# Fitting a helical minibinder to a bacterial DNA alkylation repair enzyme

The site on this bacterial DNA alkylation repair enzyme is a stretch of helical surface where aliphatic and aromatic side chains lie close to charged and polar ones. A binder has to cover the greasy part with side chains of matching shape without stranding a charge at the edges.

The target sequence is: MKDRVSLDMNWRVQEILAKAFDTFCKEQGYEKSLPVIREWLDSDNANVVRAVTEGLRIWTSRPFFKENPCLAIEWLSRHRGHESEYVRKSVGNALKDISKKHKESVAEELKKWDLSDPLVLFTYKYASKHPDKDIKKQ

The starting binder, 79 residues long, is: SEELEEVKAIMIETIFEFMGKMVQRGKLTRIQRRKPLNLIGIVLESNSVDEVISKIERTVKRYGYDDLLEEIKRALRSQ

Two binder helices make the contact. Helix 1 runs from the target's Val13 past Leu17 and Ala20 to Phe24, while helix 2 lies over the target's Pro35, Val36 and Trp40. Each variant is compared with the parent sequence, meaning the best design so far, and all edits are to the binder. Every structure and outcome here is a model's prediction, with no laboratory measurement behind it.

## 1. V7T

Binder Val7, in helix 1, makes no steady contact with the target. Predicted binding with V7T holds about level. Threonine makes no steady contact either, and a similarly shaped side chain away from the interface probably changes little. The parent sequence stays.

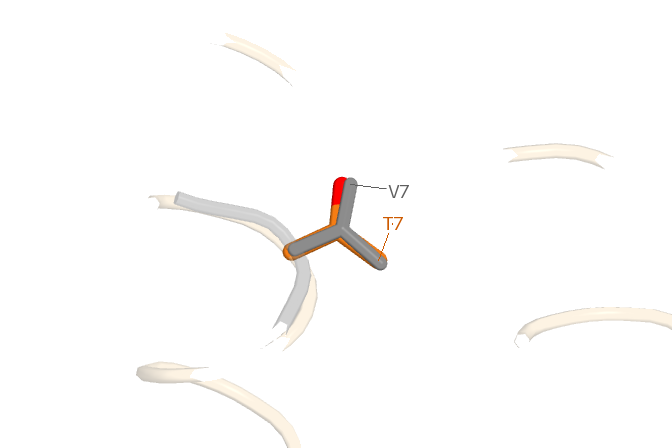
V7T, with no target residue near enough to draw; close-ups show the old side chain in gray, the new in orange and target residues in blue. In every panel, a dashed line is a polar contact in that particular model; the description keeps to bonds found in a majority of the models.

## 2. I40F+L44F

In helix 2, binder Ile40 rests on target Trp40 and binder Leu44 on target Leu17. For I40F+L44F, the model expects binding to fall. Phe40 touches the target's Leu17 and Trp40, while Phe44 leaves Leu17 for the target's Val13, Gln14 and Asn47. The rings reach further but may fit less snugly, and neither edit is kept.

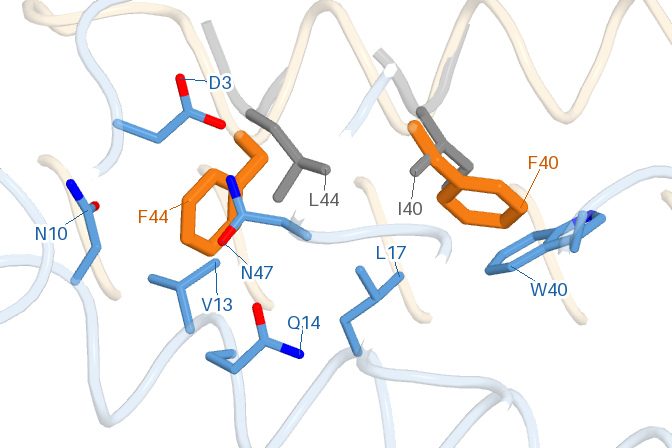
I40F+L44F, with target residues including Val13, Gln14, Leu17, Trp40 and Asn47.

## 3. M19K+R33M

Binder Met19 in helix 1 lies against target Phe24, and binder Arg33 in helix 2 against target Pro35 and Val36. This variant's predicted binding is far weaker than the parent's, and the model cannot place it with confidence. Lysine would bring a charge to an aromatic contact, while methionine removes one near target Glu39. Either could be costly, and both are dropped.

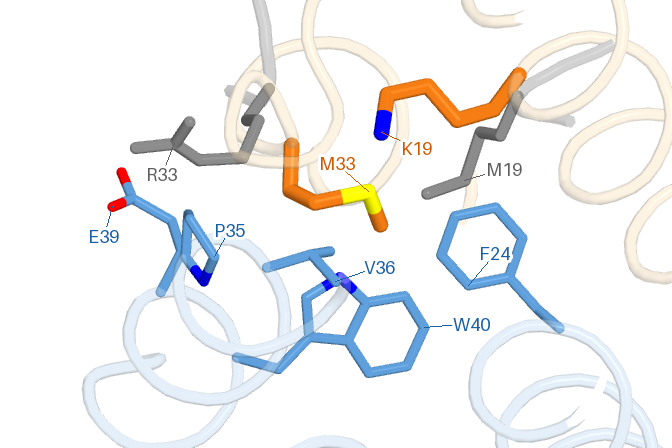
M19K+R33M, overlaid on the parent's pose, with target Phe24, Pro35, Val36, Glu39 and Trp40.

## 4. R34F

Binder Arg34, in helix 2, only grazes target Glu39. Predicted binding with R34F worsens. The ring finds no steady partner, and contacts rearrange elsewhere: binder Phe16 loses target Leu17 and binder Arg33 loses target Val36, though others form. A positive charge near Glu39 may help even without close contact. Arg34 stays.

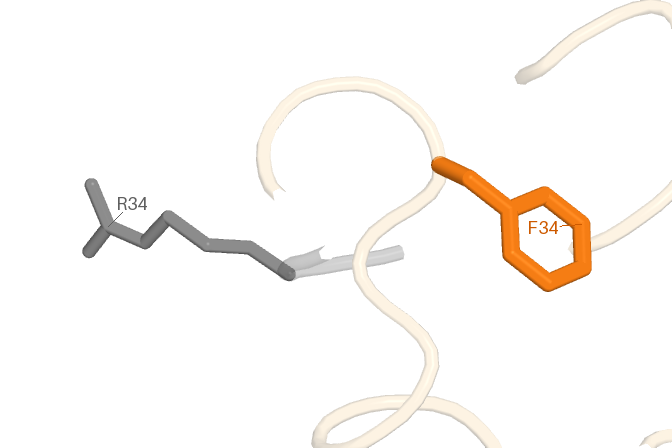
R34F, with the parent overlaid on the variant's pose and no target residue near enough to draw.

## 5. F16W

Binder Phe16, midway along helix 1, sits among the target's Leu17, Ala20, Phe21, Phe24 and Trp40. For F16W, the model expects binding to fall sharply, and it finds no reliable pose. This hydrophobic hollow probably has no room for the larger indole, so the edit is discarded.

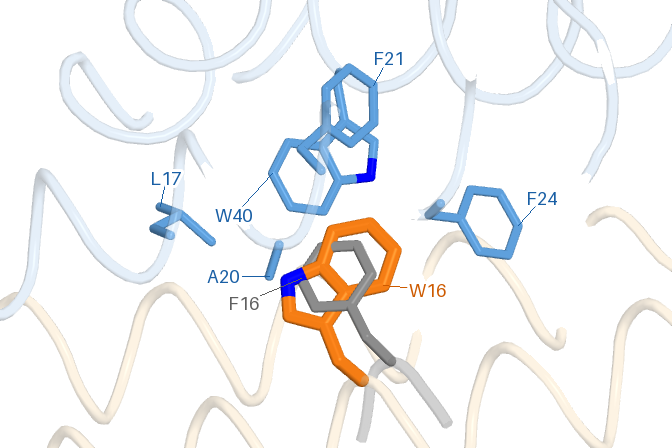
F16W, with target Leu17, Ala20, Phe21, Phe24 and Trp40.

## 6. K8N+E45D

Binder Lys8 in helix 1 leans on target Val13, and binder Glu45 in helix 2 just brushes target Asn45. Computed binding for the pair is weaker than the parent's. Asn8 still touches Val13, and Asp45 gains a hydrogen bond to Asn45, so the contacts do not explain the decline. Both new residues are poorer helix formers, which may contribute. Neither is kept.

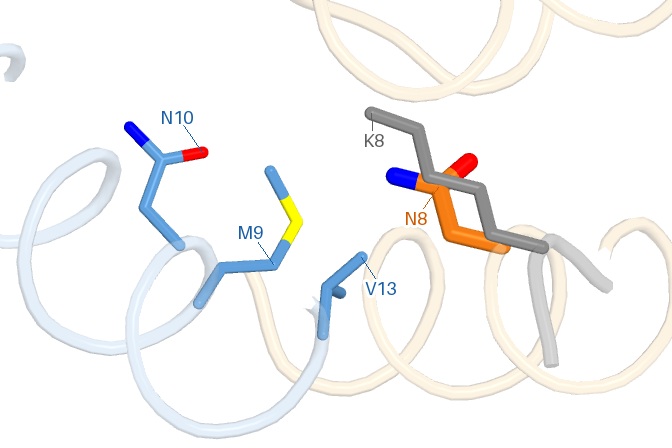
K8N, with target Met9, Asn10 and Val13.

## 7. G20M+L37H

Binder Gly20 in helix 1 skims target Phe24 and Gln28, while binder Leu37 in helix 2 packs against target Trp40 and Val48. Predicted binding with G20M+L37H worsens greatly. The binder shifts: Met20 meets the target's Phe24 and Glu27, and His37 gives up Val48, lying against the target's Val36, Glu39 and Trp40 and hydrogen bonding to Glu39. Bulk at 20 or polarity at 37 could be displacing it. The parent sequence stands.

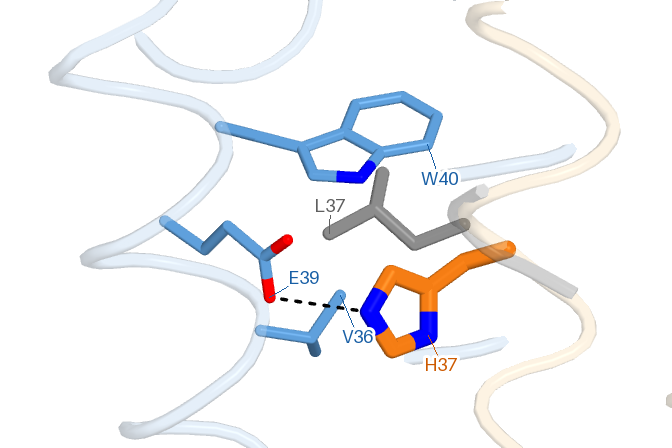
L37H, with the parent overlaid on the variant's pose, beside target Val36, Glu39 and Trp40.

## 8. A9Y+I40Q

Binder Ala9 in helix 1 faces target Ile16, and binder Ile40 touches target Trp40. For A9Y+I40Q, the model expects a steep fall in binding and settles on no convincing complex. Tyrosine may be too large for alanine's space, and glutamine puts an amide into a nonpolar contact. The two effects cannot be separated, and both edits are dropped.

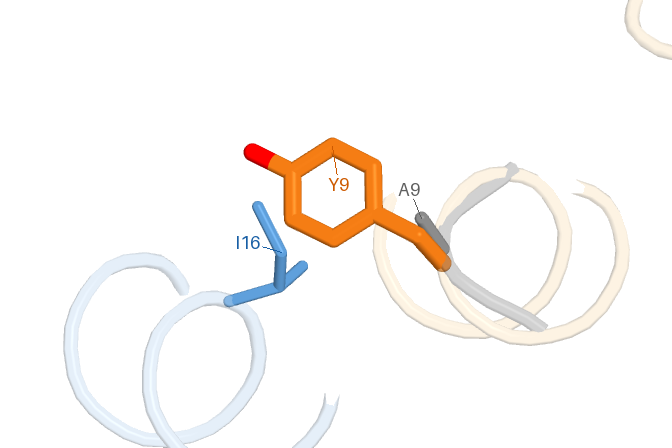
A9Y, overlaid on the parent's pose, beside target Ile16.

## 9. R34N+L44R

Binder Arg34 is at the fringe of target Glu39, and binder Leu44 covers target Leu17. This variant's modelled binding is much weaker than the parent's, with no dependable pose. A guanidinium group is a poor partner for leucine, and losing the charge at 34 may add to the cost. The parent is unchanged.

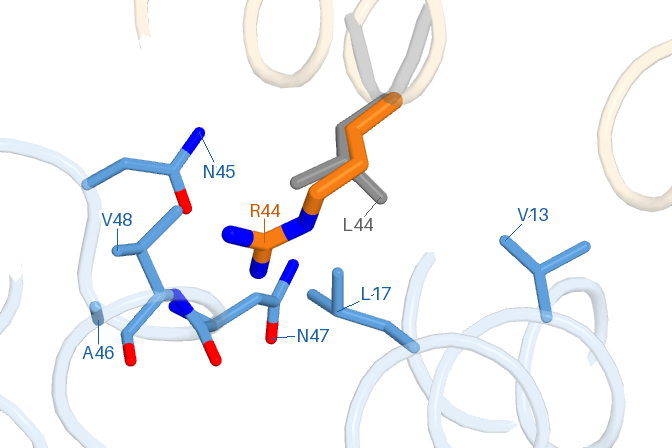
L44R, overlaid on the parent's pose, with target residues including Val13, Leu17, Asn47 and Val48.

## 10. M19S+R33S+R34Y

Binder Met19 contacts target Phe24, binder Arg33 lies over target Pro35 and Val36, and binder Arg34 grazes target Glu39. Predicted binding with these edits worsens severely, and the binder's position becomes uncertain. Serine is probably too short to replace either long side chain, and two positive charges near Glu39 vanish together. None is carried forward.

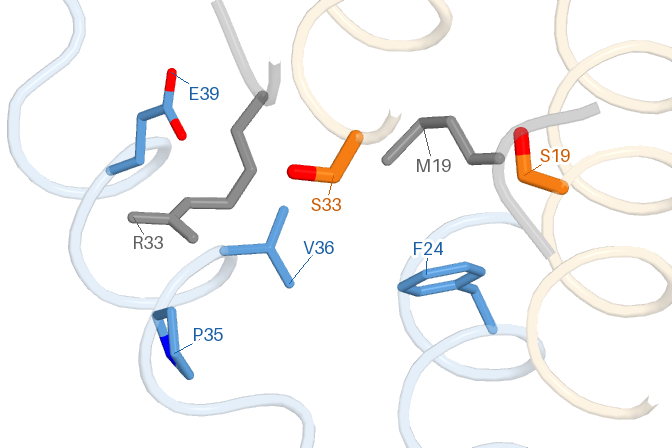
M19S+R33S, with target Phe24, Pro35, Val36 and Glu39.

## 11. R34E+I40A

Binder Arg34 lies near target Glu39, and binder Ile40 rests against target Trp40. For R34E+I40A, the model expects binding to fall a long way. Glu34 puts a negative charge close to Glu39, Ala40 makes no steady contact, and binder Phe16 loses target Phe24. Repulsion and lost packing are both plausible causes. The edits are discarded.

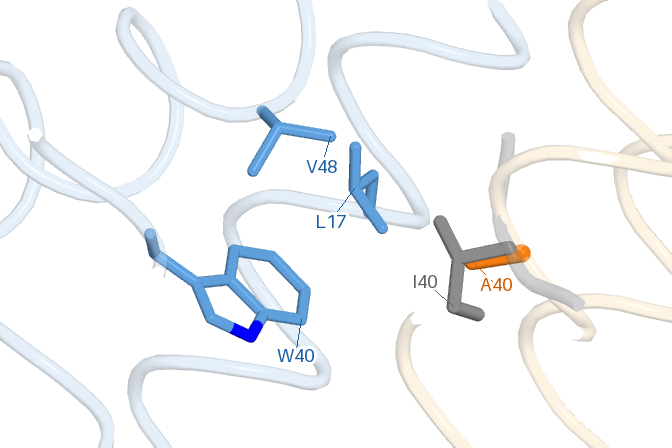
I40A, with target Leu17, Trp40 and Val48.

## 12. F16V

Binder Phe16 occupies the hollow formed by the target's Leu17, Ala20, Phe21, Phe24 and Trp40. The F16V variant's predicted binding is stronger than the parent's. Valine touches only Ala20, but binder Glu5 gains target Met9, binder Glu13 gains target Ile16, and binder Met19 gains target Trp40. Taken with F16W, this suggests that a ring here props the helix away and a compact side chain lets its neighbours settle. The variant becomes the parent sequence.

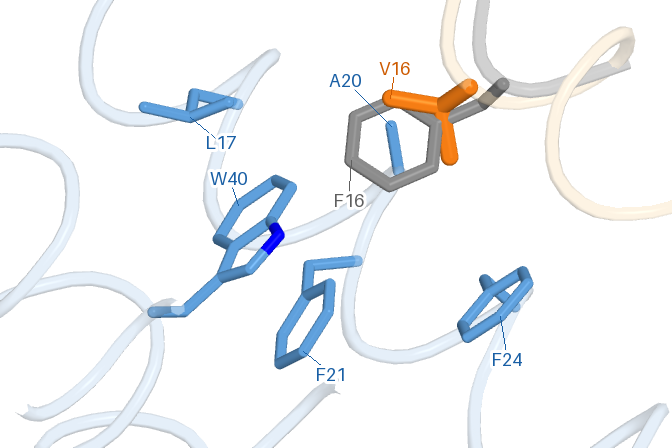
F16V, with target Leu17, Ala20, Phe21, Phe24 and Trp40.

## 13. E5D+V16I+R34K

In this parent, binder Glu5 in helix 1 touches the target's Met9, Arg12 and Val13, binder Val16 touches target Ala20, and binder Arg34 forms a salt bridge with target Glu39. Predicted binding with E5D+V16I+R34K improves. Asp5 keeps only Val13 and Lys34 merely brushes Glu39, while binder Ile16 reaches the target's Ala20, Phe24 and Trp40. Isoleucine may fill the hollow without crowding it, though no edit can be credited alone. All three are carried forward.

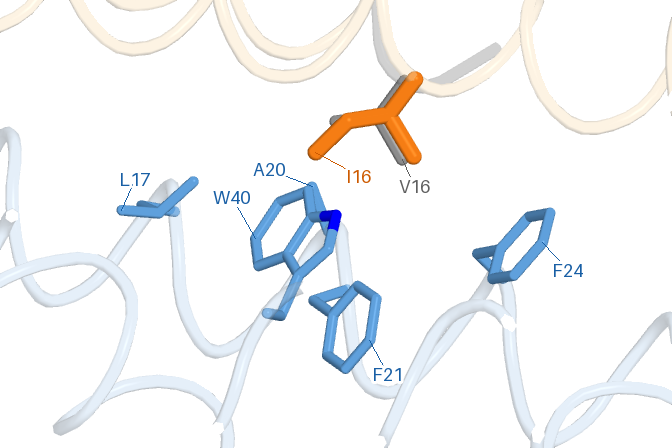
V16I, with target Leu17, Ala20, Phe21, Phe24 and Trp40.

## 14. S1I+M19V+G20H

Binder Ser1, at the chain's start, has no steady partner. Binder Met19 now spans the target's Phe21, Phe24 and Val36, and binder Gly20 skims target Phe24 and Gln28. For this variant, the model expects binding to fall markedly. Ile1 picks up target Val5, but Val19 retains only Phe24, His20 makes only glancing contact, and binder Ile16 loses Phe24. Shorter reach at 19 or crowding at 20 may be responsible. The parent stays.

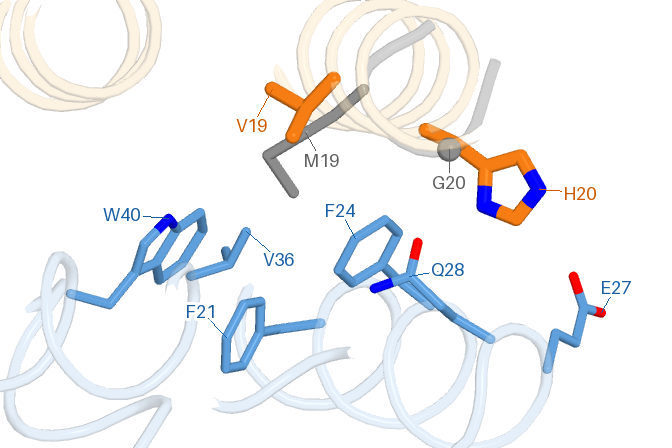
M19V+G20H, with target residues including Phe21, Phe24, Glu27, Gln28 and Val36.

## 15. E6Y+R33W+L44E

Binder Glu6 in helix 1 pairs with target Arg12 in a salt bridge, binder Arg33 covers target Pro35 and Val36, and binder Leu44 meets target Leu17. Computed binding is far weaker than the parent's, and no trustworthy pose emerges. The edits remove an ion pair, replace a flexible cation with a rigid ring and offer a carboxylate to leucine. Any could contribute, and none is kept.

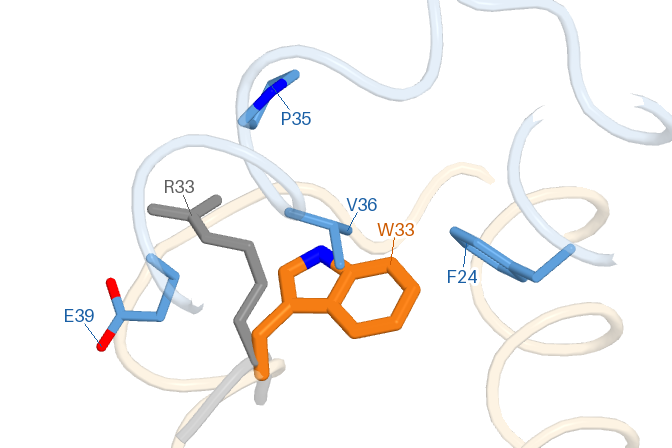
R33W, overlaid on the parent's pose, with target Phe24, Pro35, Val36 and Glu39.

## 16. A9L+K34R

Binder Ala9 sits against target Ile16, and binder Lys34 brushes target Glu39. Predicted binding with A9L+K34R worsens substantially. Leu9 spreads across the target's Arg12, Val13 and Ile16, and Arg34 restores the salt bridge to Glu39, so the contacts alone look favorable. Since earlier parents carried Arg34, I suspect that leucine wedges the helices apart, although it is not tested alone. Both edits are dropped.

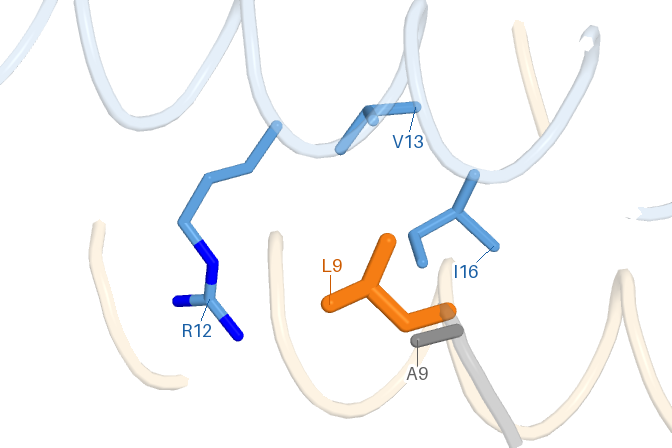
A9L, with target Arg12, Val13 and Ile16.

## 17. K8T+I16M

Binder Lys8 rests on target Val13, and binder Ile16 on the target's Ala20, Phe24 and Trp40. For K8T+I16M, the model expects a large fall in binding. Thr8 keeps Val13, and Met16 keeps isoleucine's partners while adding target Phe21, so the contacts offer little explanation. Position 16 may prefer a compact, branched shape, or threonine may weaken the helix. The parent stands.

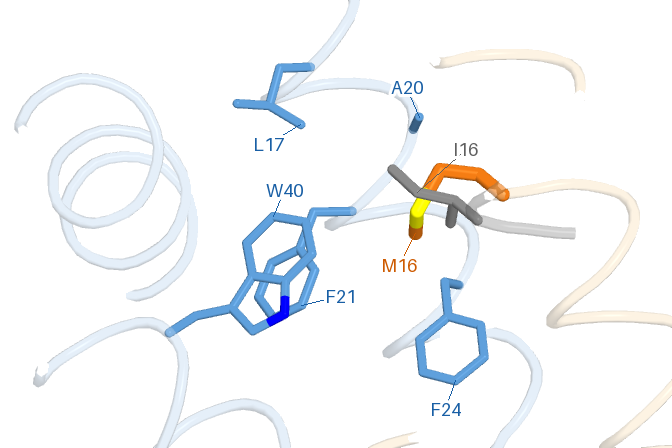
I16M, with target Leu17, Ala20, Phe21, Phe24 and Trp40.

## 18. E2V+L37M

Binder Glu2 in helix 1 has no steady contact, while binder Leu37 lies against the target's Glu39, Trp40 and Val48. This variant's predicted binding is on par with the parent's. Val2 stays clear of the target, and Met37 keeps leucine's partners and adds target Ser43. Methionine seems an adequate nonpolar substitute, but with no clear gain the parent is retained.

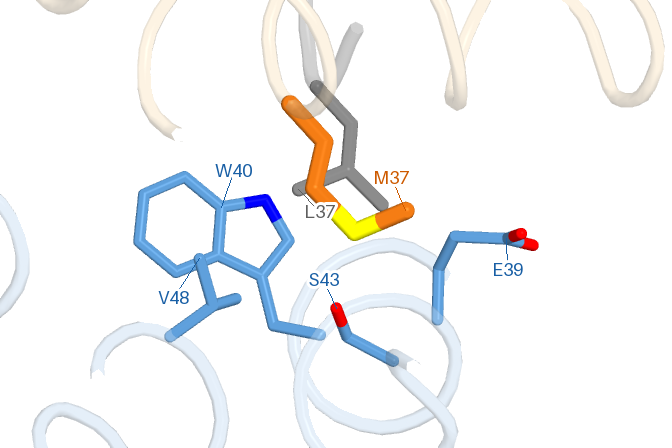
L37M, with target Glu39, Trp40, Ser43 and Val48.

## 19. A9S+K27E

Binder Ala9 touches target Ile16, and binder Lys27, in the loop between the two helices, has no steady partner. Predicted binding with A9S+K27E improves. Ser9 keeps the Ile16 contact, the new glutamate has no steady partner either, and binder Glu6 loses its salt bridge to target Arg12. These contacts do not account for the gain, though serine does keep position 9 small. Both edits are carried forward.

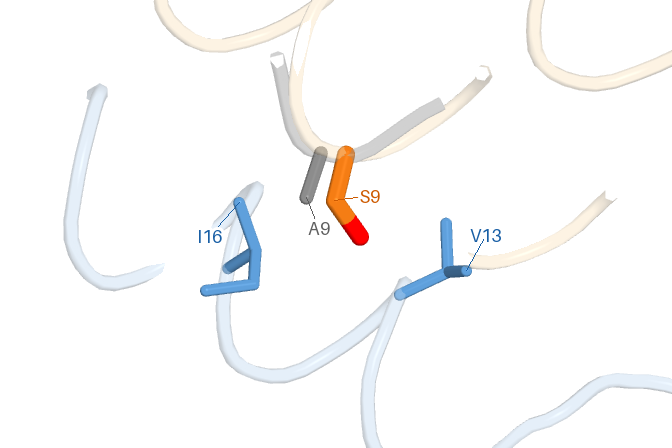
A9S, with target Val13 and Ile16.

## The resulting design

The best design overall is variant 19, which differs from the start by E5D+A9S+F16I+K27E+R34K. Its predicted binding is far stronger than the starting binder's, and the model is confident of the interface.

Its sequence is: SEELDEVKSIMIETIIEFMGKMVQRGELTRIQRKKPLNLIGIVLESNSVDEVISKIERTVKRYGYDDLLEEIKRALRSQ

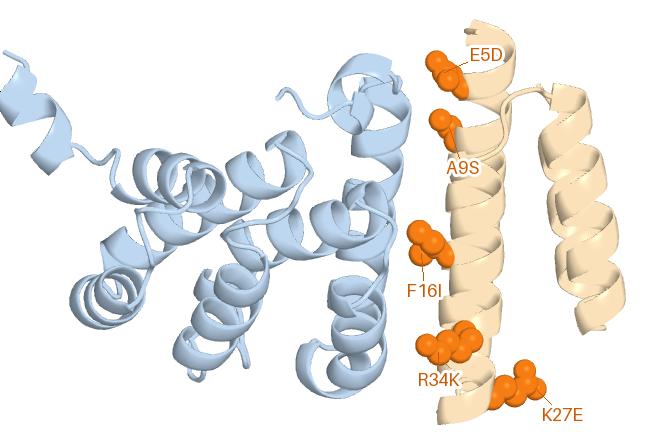
The final complex, with the target in pale blue, the binder in pale orange and side chains that differ from the start as orange spheres.

## What this target wants

The predictions favor a close hydrophobic fit over sheer bulk. The clearest case is binder position 16, over target Ala20 and Trp40, where valine beats phenylalanine, isoleucine features in the best design and tryptophan fares badly.

Most other preferences are inferred from combined edits. On helix 1, the predictions favor a small residue at 9 against target Ile16, a long nonpolar methionine at 19 reaching target Phe24 and Val36, and glycine at 20. Binder Asp5 and Lys8 cover target Val13, with Asp5 also hydrogen bonding to target Asn10. Binder Ile12, Glu13 and Val23, never varied, meet target Leu17, Ile16 and Phe24 respectively.

On helix 2, they favor leucine or methionine at 37 and isoleucine at 40 against target Trp40, with leucine at 44 against target Leu17. Binder Arg33 covers target Pro35 and Val36 and, in the final design, forms a salt bridge with target Glu39, while a positive residue at 34 appears to suit the same acidic edge.

The changes to avoid, on these predictions, are bulk at 9 or 20, rings at 16, 40 or 44, polar or charged groups at 19, 37, 40 or 44, and loss of the positive charges near target Glu39. Extra contacts, even a new hydrogen bond or salt bridge, do not by themselves mean stronger predicted binding.